The target was a DUF4873 domain-containing protein.

Target sequence: MEDDGYDGPAVVIVGEERFATRARLLGQFQPLDGRYRWYGRLAADEALTRLVGDRGAAVILRTEEGFAEGRIGEPDLWNRYRIEGESAPPFHVPFGVEDVEPADDH

Starting antibody Fv, with heavy (HC) and light (LC) chains each numbered sequentially: VH: QVQLVQSGAEVKKPGSSVKVSCKASGYTFTSSNIHWVRQAPGQGLEWIGVIFPKNGKAAYNQKFKGRATITADKSTSTAYMELSSLRSEDTAVYYCARAYWDPEEAYEVLDVWGQGTLVTVSS VL: QIQLTQSPSSLSASVGDRVTITCSASSSILYLYWYQQKPGKAPKAWIYKNSNLASGVPSRFSGSGSGTDYTLTISSLQPEDFATYYCQQDYNYQWTFGGGTKVEIK

Predicted complex (target, then binder):
Amino acid sequence: MEDDGYDGPAVVIVGEERFATRARLLGQFQPLDGRYRWYGRLAADEALTRLVGDRGAAVILRTEEGFAEGRIGEPDLWNRYRIEGESAPPFHVPFGVEDVEPADDH
Amino acid sequence: QVQLVQSGAEVKKPGSSVKVSCKASGYTFTSSNIHWVRQAPGQGLEWIGVIFPKNGKAAYNQKFKGRATITADKSTSTAYMELSSLRSEDTAVYYCARAYWDPEEAYEVLDVWGQGTLVTVSS
Amino acid sequence: QIQLTQSPSSLSASVGDRVTITCSASSSILYLYWYQQKPGKAPKAWIYKNSNLASGVPSRFSGSGSGTDYTLTISSLQPEDFATYYCQQDYNYQWTFGGGTKVEIK
Repeated sequence: MEDDGYDGPAVVIVGEERFATRARLLGQFQPLDGRYRWYGRLAADEALTRLVGDRGAAVILRTEEGFAEGRIGEPDLWNRYRIEGESAPPFHVPFGVEDVEPADDH
Repeated sequence: QVQLVQSGAEVKKPGSSVKVSCKASGYTFTSSNIHWVRQAPGQGLEWIGVIFPKNGKAAYNQKFKGRATITADKSTSTAYMELSSLRSEDTAVYYCARAYWDPEEAYEVLDVWGQGTLVTVSS
Repeated sequence: QIQLTQSPSSLSASVGDRVTITCSASSSILYLYWYQQKPGKAPKAWIYKNSNLASGVPSRFSGSGSGTDYTLTISSLQPEDFATYYCQQDYNYQWTFGGGTKVEIK
């Protein structure tokens, strides 16, 4: 049973580059601002780590269920990036969330 | 059999809007993206945008930002493309197309196309 | 947004000729795709990921290239090959098509 999440194949797009990976994602609705936030981990990828390093990057994450803009930060010791984003996640949510507005940058 | 069937031809005046439909059958509608591509008479192909029916996320060619709206209705397995503030240069055949996605090889390609919808914009 | 420039815009050739058409990108890309279109018909996927033939595409077709310069080659032109060929790229989910190359019978 799928609640608010995704575990499966994904493609990370960083500029001209794309990386086949696997993503484990979760999301939750933020009651205070009415925005949906999602986050998770990408499978280890040495080539992605060589490109991005510790600087972080804006990315597009494409899954079987959707795509979304996100950000990756620093990789862990196994070259796995944390990824996070706001509002329309790159996966299906059982109700209504696909119409939620993106969080403002403020 | 996978099939995309589009709504019929339309004649529109400048400044108005048009909404073209694309009904999918023969596959699980939410499992694939639907792209919209147009072709002006005697001209090449121009990408308008894409919808992921499962989550409702759309992306647009920046040329059409603010004028194009791409949506999907999961209950009817139908994608829509609406173009507003029409001009004569918007006269074209509008296609919907399904994307085949291979996450292992990190590519996608438009493998099934609708029959096209002619939209004519004339004063 | 990446522009794709196809050359030539049209050509006339005889059955049996070797035909080469080019697609140049305004900046480096990773994957290029080709579509074939016959008059009054929707396009068909022809070559994906630079050099892979779509299902049912004859082996006389080939694709090659990298960076900014890509080609589609027909080793021995057949009557059913007379069509317009479009290249396409998908960098950063901003898909663009080339202007097309019309291959006509001489």

All structures and binding effects described here were computed, and none was measured.

## Mutant 1: HC K57D

Once HC K57D was made, the binder was predicted to grip the target more loosely than the starting design. In CDR-H2, HC Lys57 had rested against target Phe67. Aspartate lacks the long aliphatic stretch that lysine can lay on a ring, and it reverses the charge. Either could have mattered, but the mutant could not be placed reliably on the target.

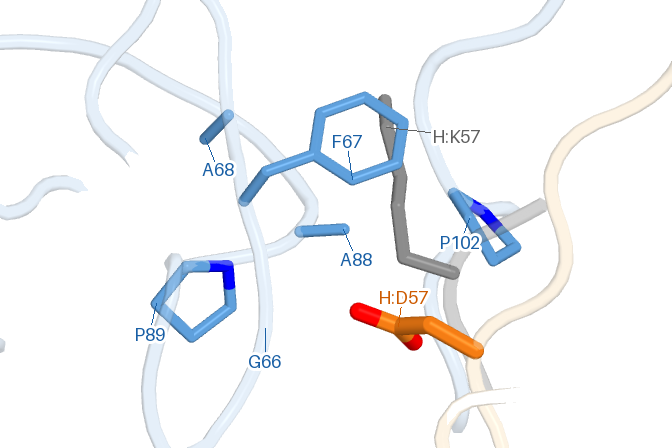
HC K57D, with the old side chain gray, the new one orange, and nearby target residues, including Gly66, Phe67 and Ala68, blue. These views use one predicted model apiece and draw its polar contacts as dashes; the description keeps to bonds found in a majority of the models.

## Mutant 2: HC W101F

The predicted effect of HC W101F on binding was negative. This CDR-H3 tryptophan had spanned target Val11, Arg62, Thr63 and Glu64. The smaller phenyl ring probably could not cover the same surface, although no dependable model of the mutant complex was available to show what was lost.

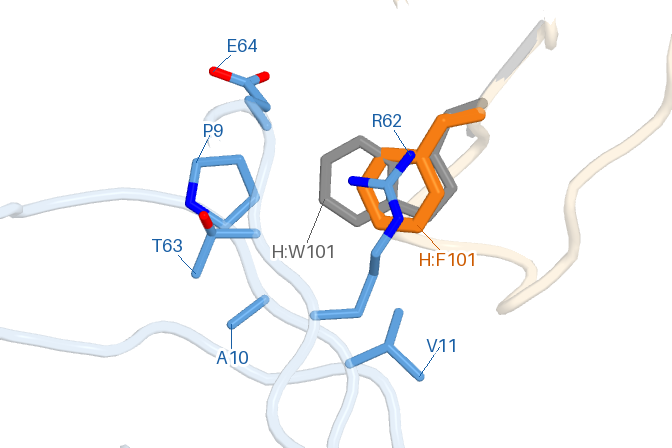
HC W101F beside target Pro9 to Val11 and Arg62 to Glu64.

## Mutant 3: HC A59I

When HC A59I went ahead, the starting design remained the better predicted binder. The methyl group of HC Ala59, in CDR-H2, had sat against target Phe67. A branched isoleucine may have crowded that ring, but the mutant's position on the target was too uncertain to confirm this.

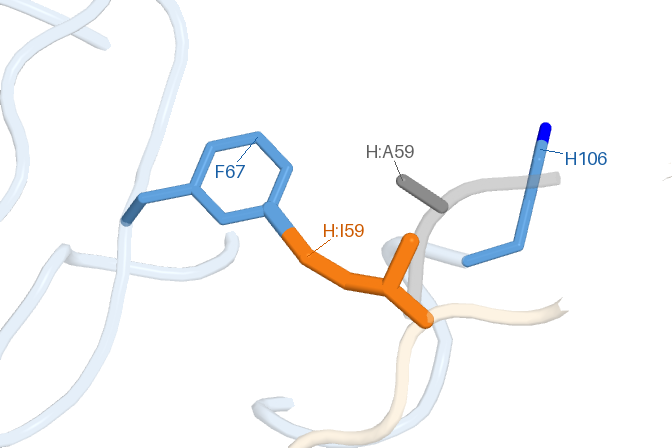
HC A59I with target Phe67 and His106.

## Mutant 4: HC N33S

With HC N33S in place, the binder was predicted to hold the target far more tightly, and this mutant became the working design. Asparagine and serine alike only grazed target Arg62 from this CDR-H1 position, while HC Trp101 gained contact with target Ala10. The direct contacts did not explain so large a gain. The smaller side chain may have let surrounding residues settle against the target.

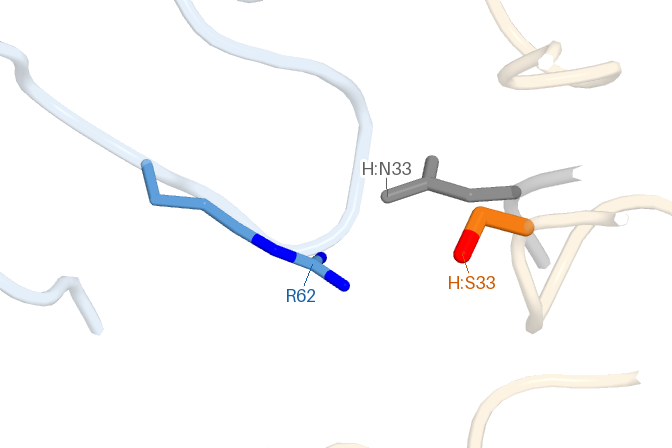
HC N33S near target Arg62.

## Mutant 5: LC L30S

The computed effect of LC L30S on binding was positive, and the swap was carried forward. In CDR-L1, leucine had lain against target Glu16, Glu17 and Arg18, whereas serine formed a hydrogen bond to the backbone of target Glu16. A small hydroxyl-bearing residue plausibly suited this charged stretch better than a hydrocarbon unable to satisfy its polar groups.

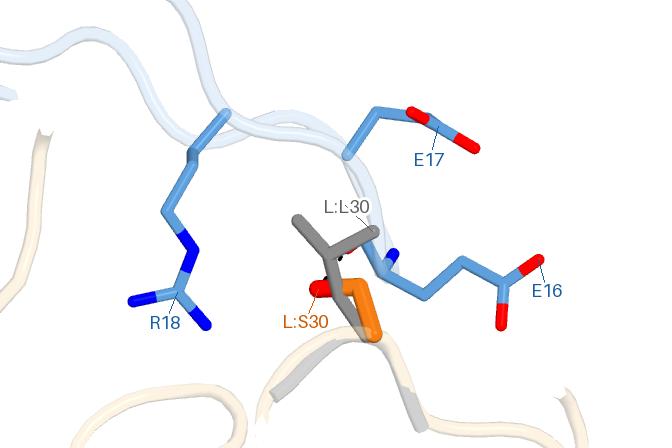
LC L30S alongside target Glu16, Glu17 and Arg18.

## Mutant 6: HC F52S

Set against HC F52S, the working design was predicted to be much the better binder. The CDR-H2 phenylalanine had covered target Arg62, Gly66 and Phe67, of which serine reached only Phe67.

Elsewhere, HC Val50 met target Phe67, and LC Asn92 hydrogen-bonded to the backbone of target Gly15. HC Lys57 traded its hydrogen bond to the target Phe67 backbone for a salt bridge with target Glu69. HC Asn55 left target His92, and HC Ala106 lost its backbone hydrogen bond to target Arg18. The new contacts apparently could not make up for the missing ring.

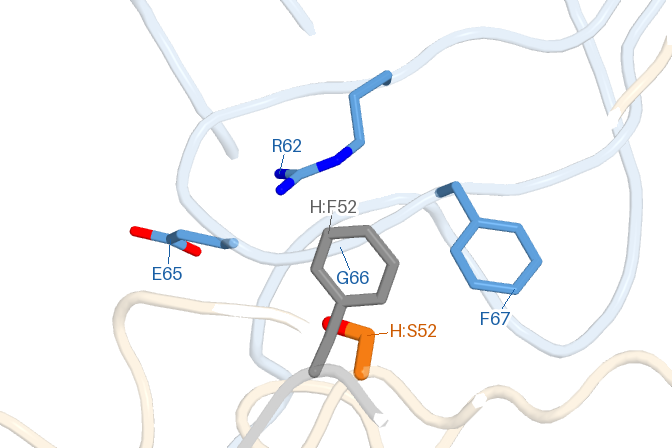
HC F52S with target Arg62, Glu65, Gly66 and Phe67.

## Mutant 7: HC A58I

Once HC A58I was introduced, the modelled grip on the target tightened, and the swap joined the working design. Neither residue at this CDR-H2 position contacted the target consistently. Nearby HC Asn55, however, gained a backbone-to-backbone hydrogen bond with target Glu65 and settled against target Glu65 and Phe91 in place of His92. HC Lys57 lost its hydrogen bond to the target Phe67 backbone. The benefit was probably indirect, with the β-branched isoleucine altering how the loop sat.

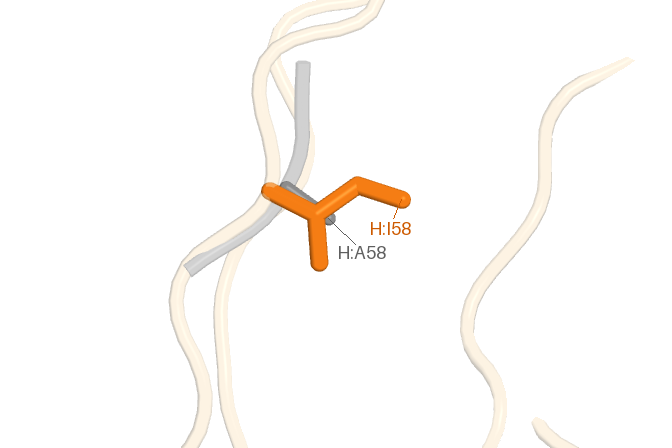
HC A58I, with no target residue close enough to be drawn.

## Mutant 8: LC D90L

LC D90L had a negative effect on predicted binding. The CDR-L3 aspartate had formed a salt bridge with target Arg18, which leucine could touch but not neutralize. A hydrogen bond from LC Ser30 to the same arginine also disappeared. HC Asn55 gained packing with target His92, as did LC Tyr93 with target Arg62, but this seemingly did not offset the lost polar interactions.

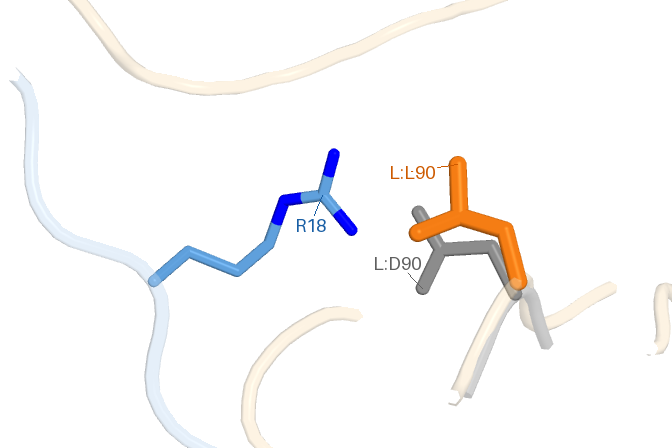
LC D90L next to target Arg18.

## Mutant 9: LC Y91R

When LC Y91R went ahead, the working design was about matched in predicted binding and stayed unchanged. Arginine preserved the CDR-L3 tyrosine's contacts with target Gly15 and Glu16 and added a salt bridge to Glu16, against which LC Ser30 now also rested. The cost of stripping water from the paired charges may have cancelled their attraction.

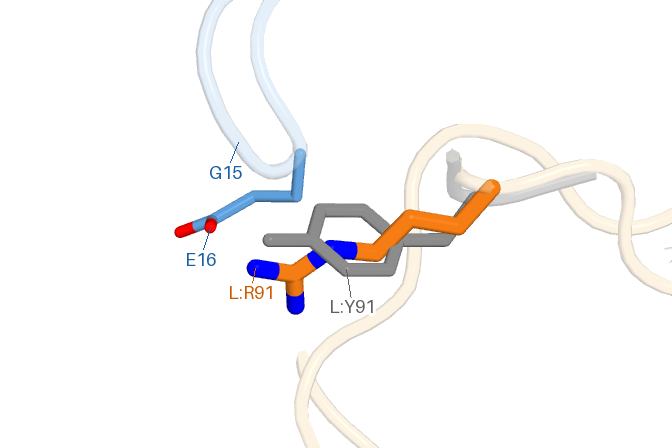
LC Y91R beside target Gly15 and Glu16.

## Mutant 10: LC S30Y

After LC S30Y, the binder was expected to hold the target more loosely than the working design. Serine had hydrogen-bonded to target Arg18 and the backbone of target Glu16, whereas tyrosine merely brushed target Glu16 and Glu17. LC Tyr93 gained packing against target Arg62. Although tyrosine also carries a hydroxyl, its ring probably held that group too far out to serve the same partners.

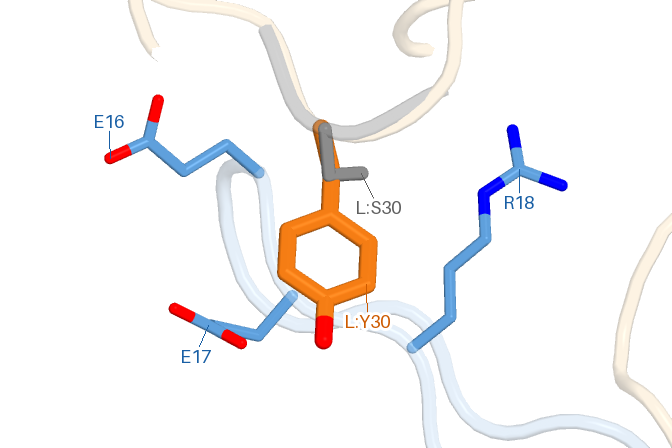
LC S30Y with target Glu16, Glu17 and Arg18.

## Mutant 11: LC Y91K

The predicted effect of LC Y91K on binding was neutral, and tyrosine was retained. Lysine gave up contact with target Gly15 but stayed against target Glu16 and formed a salt bridge with it. LC Ser30 also gained packing with that glutamate. As with arginine, charge pairing on this target loop appeared to be worth about as much as the aromatic contact it replaced.

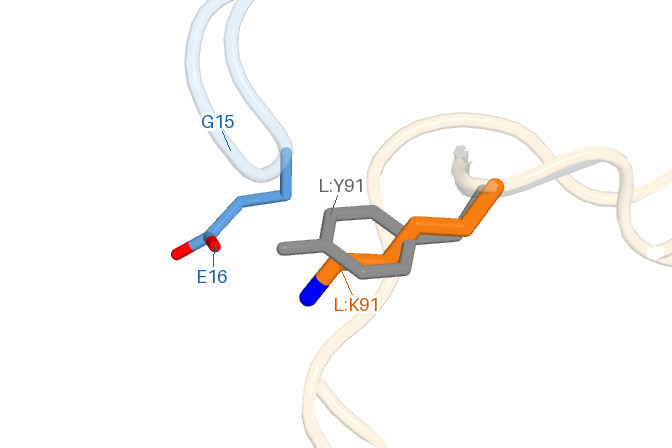
LC Y91K near target Gly15 and Glu16.

## Mutant 12: HC F52G

Compared with HC F52G, the working design remained the better binder in the predictions. Phenylalanine's contacts with target Arg62, Gly66 and Phe67 shrank to a glancing approach to Phe67. HC Val50 now met target Phe67, and HC Pro53 met target Arg62 and Glu65, perhaps partly filling the vacancy. Hydrogen bonds from the HC Lys54 backbone to target His92 and from LC Ser30 to target Arg18 were lost, along with the contact between LC Asn92 and target Ile60.

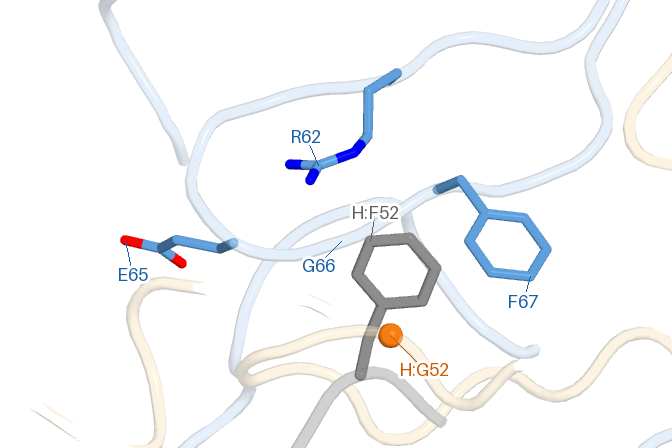
HC F52G alongside target Arg62, Glu65, Gly66 and Phe67.

## Mutant 13: HC E104D

Once HC E104D was made, the binder was predicted to grip about as tightly as the working design, and the swap was not adopted. Both acidic residues only skimmed target Ala20 from CDR-H3. Shortening so peripheral a side chain while keeping its charge presumably disturbed little.

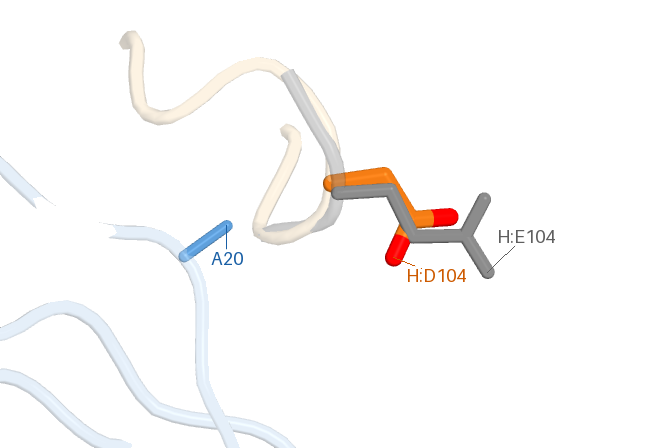
HC E104D near target Ala20.

## Mutant 14: HC W101Y

The modelled effect of HC W101Y on binding was negative. Tyrosine kept the contact with target Arg62 but lost those that tryptophan had made with target Val11, Thr63 and Glu64. Together with the phenylalanine mutant, this suggested that the site needed the breadth of the fused indole rings, and that aromatic character alone was insufficient.

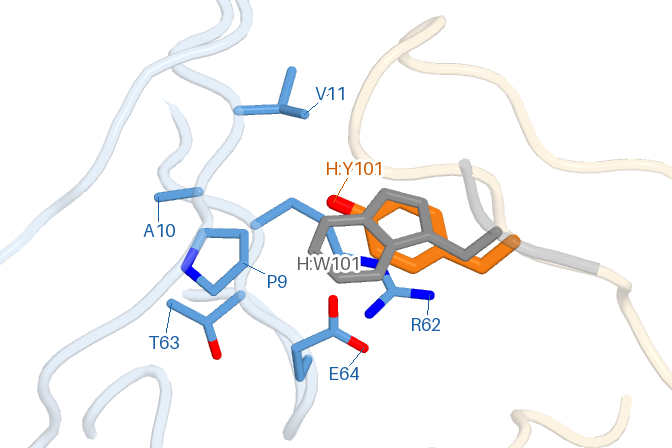
HC W101Y with target Pro9 to Val11 and Arg62 to Glu64.

## Mutant 15: LC Y31F

With LC Y31F, the working design was matched as a predicted binder and was left as it stood. Both rings lay against target Arg18 from CDR-L1. Aromatic faces associate well with arginine, and the ring seemed to supply this contact with little help from the hydroxyl.

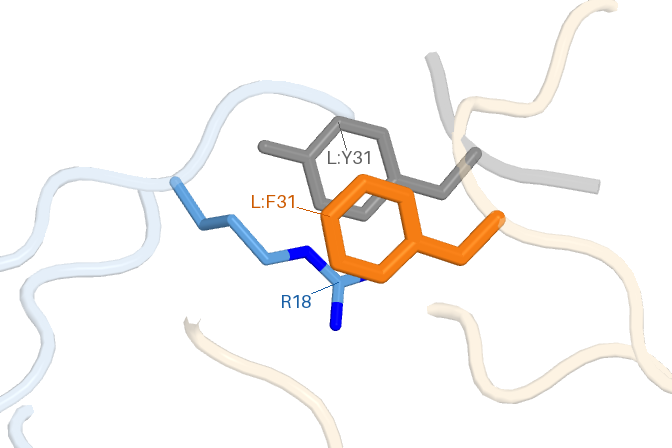
LC Y31F beside target Arg18.

## Mutant 16: HC F52S

When HC F52S was repeated, now alongside HC Ile58, the predicted grip was far looser than that of the working design. Serine again kept target Phe67 while losing target Arg62 and Gly66. HC Val50 reached target Phe67, and HC Asn55 touched target Gly66 and hydrogen-bonded to the Phe67 backbone, but LC Ser30 lost its bond to target Arg18. Removal of the ring was the likely common cause at HC position 52, although size alone could not explain why serine fared worse than glycine.

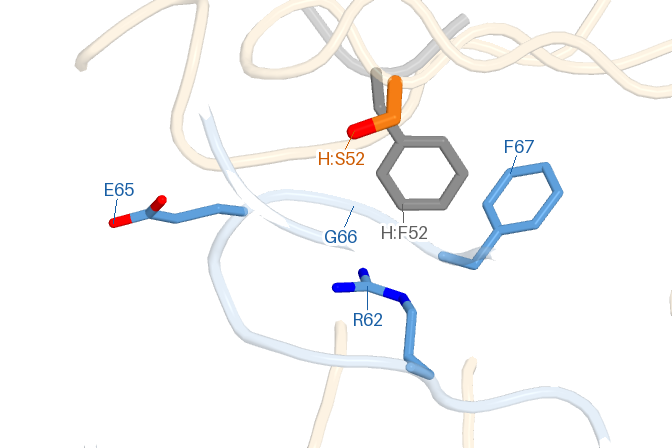
HC F52S near target Arg62, Glu65, Gly66 and Phe67.

## Mutant 17: LC N92I

The computed effect of LC N92I on binding was neutral, so asparagine was kept. Both side chains leaned on target Ile60 from CDR-L3. Isoleucine offered a more hydrophobic partner but added no new contact, suggesting that this position was fairly indifferent to polarity.

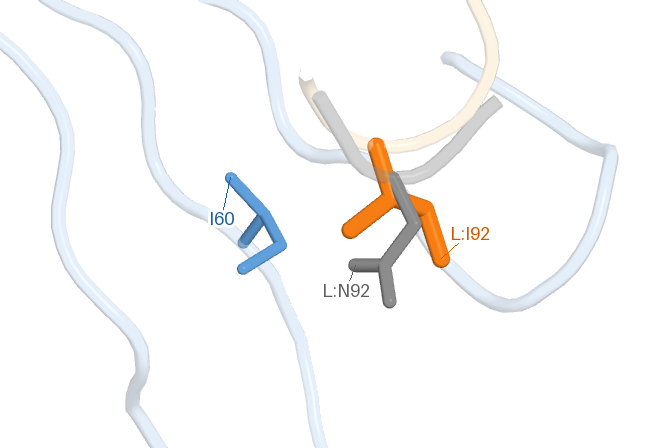
LC N92I next to target Ile60.

## Mutant 18: HC A106W

When HC A106W went ahead, the working design was predicted to be by far the better binder. Tryptophan touched target Val11 and Arg18, just as the CDR-H3 alanine had. However, LC Ser30 lost its hydrogen bond to target Arg18, and HC Asn55 lost its backbone pairing with target Glu65. Losses in both chains suggested that the bulky indole had shifted the binder on the target.

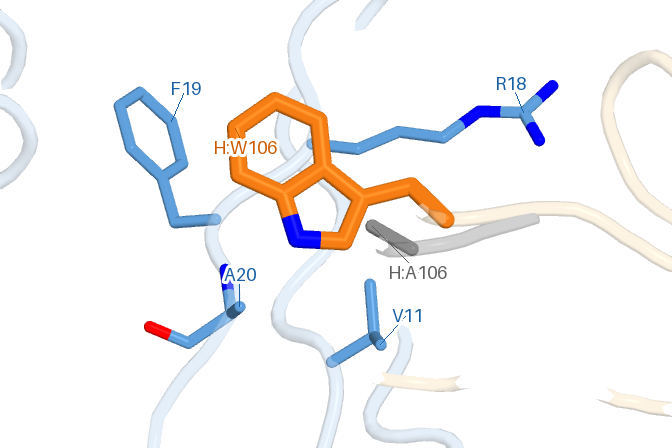
HC A106W with target Val11, Arg18, Phe19 and Ala20.

## Final design and target preferences

The best design overall carried HC N33S/A58I and LC L30S, and it was predicted to bind far better than the starting design, with a confidently modelled interface.

Final sequence: VH: QVQLVQSGAEVKKPGSSVKVSCKASGYTFTSSSIHWVRQAPGQGLEWIGVIFPKNGKIAYNQKFKGRATITADKSTSTAYMELSSLRSEDTAVYYCARAYWDPEEAYEVLDVWGQGTLVTVSS VL: QIQLTQSPSSLSASVGDRVTITCSASSSISYLYWYQQKPGKAPKAWIYKNSNLASGVPSRFSGSGSGTDYTLTISSLQPEDFATYYCQQDYNYQWTFGGGTKVEIK

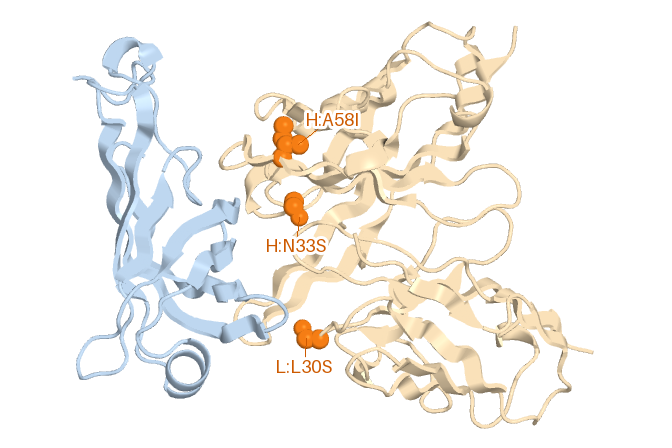
The whole final complex, with the target pale blue, the binder pale orange, and side chains that differ from the start as orange spheres.

The predictions favored large aromatic residues around target Arg62: phenylalanine at HC 52, extending to target Gly66 and Phe67, and tryptophan at HC 101, extending to target Val11, Thr63 and Glu64. HC Glu108 and LC Tyr93 gave that arginine a salt bridge and a hydrogen bond, respectively, though neither was varied. Beside target Phe67, lysine was preferred to aspartate at HC 57 and alanine to isoleucine at HC 59. Serine at HC 33 and isoleucine at HC 58 appeared to help indirectly.

Along target Glu16 to Arg18, the models favored a small hydrogen-bonding serine at LC 30 and an acidic partner for the arginine at LC 90. They tolerated either tyrosine or phenylalanine at LC 31, tyrosine, arginine or lysine at LC 91, asparagine or isoleucine at LC 92, and either acid at HC 104. They argued against shrinking HC 52 or HC 101, placing leucine at LC 90, and adding bulk at HC 59, HC 106 or LC 30.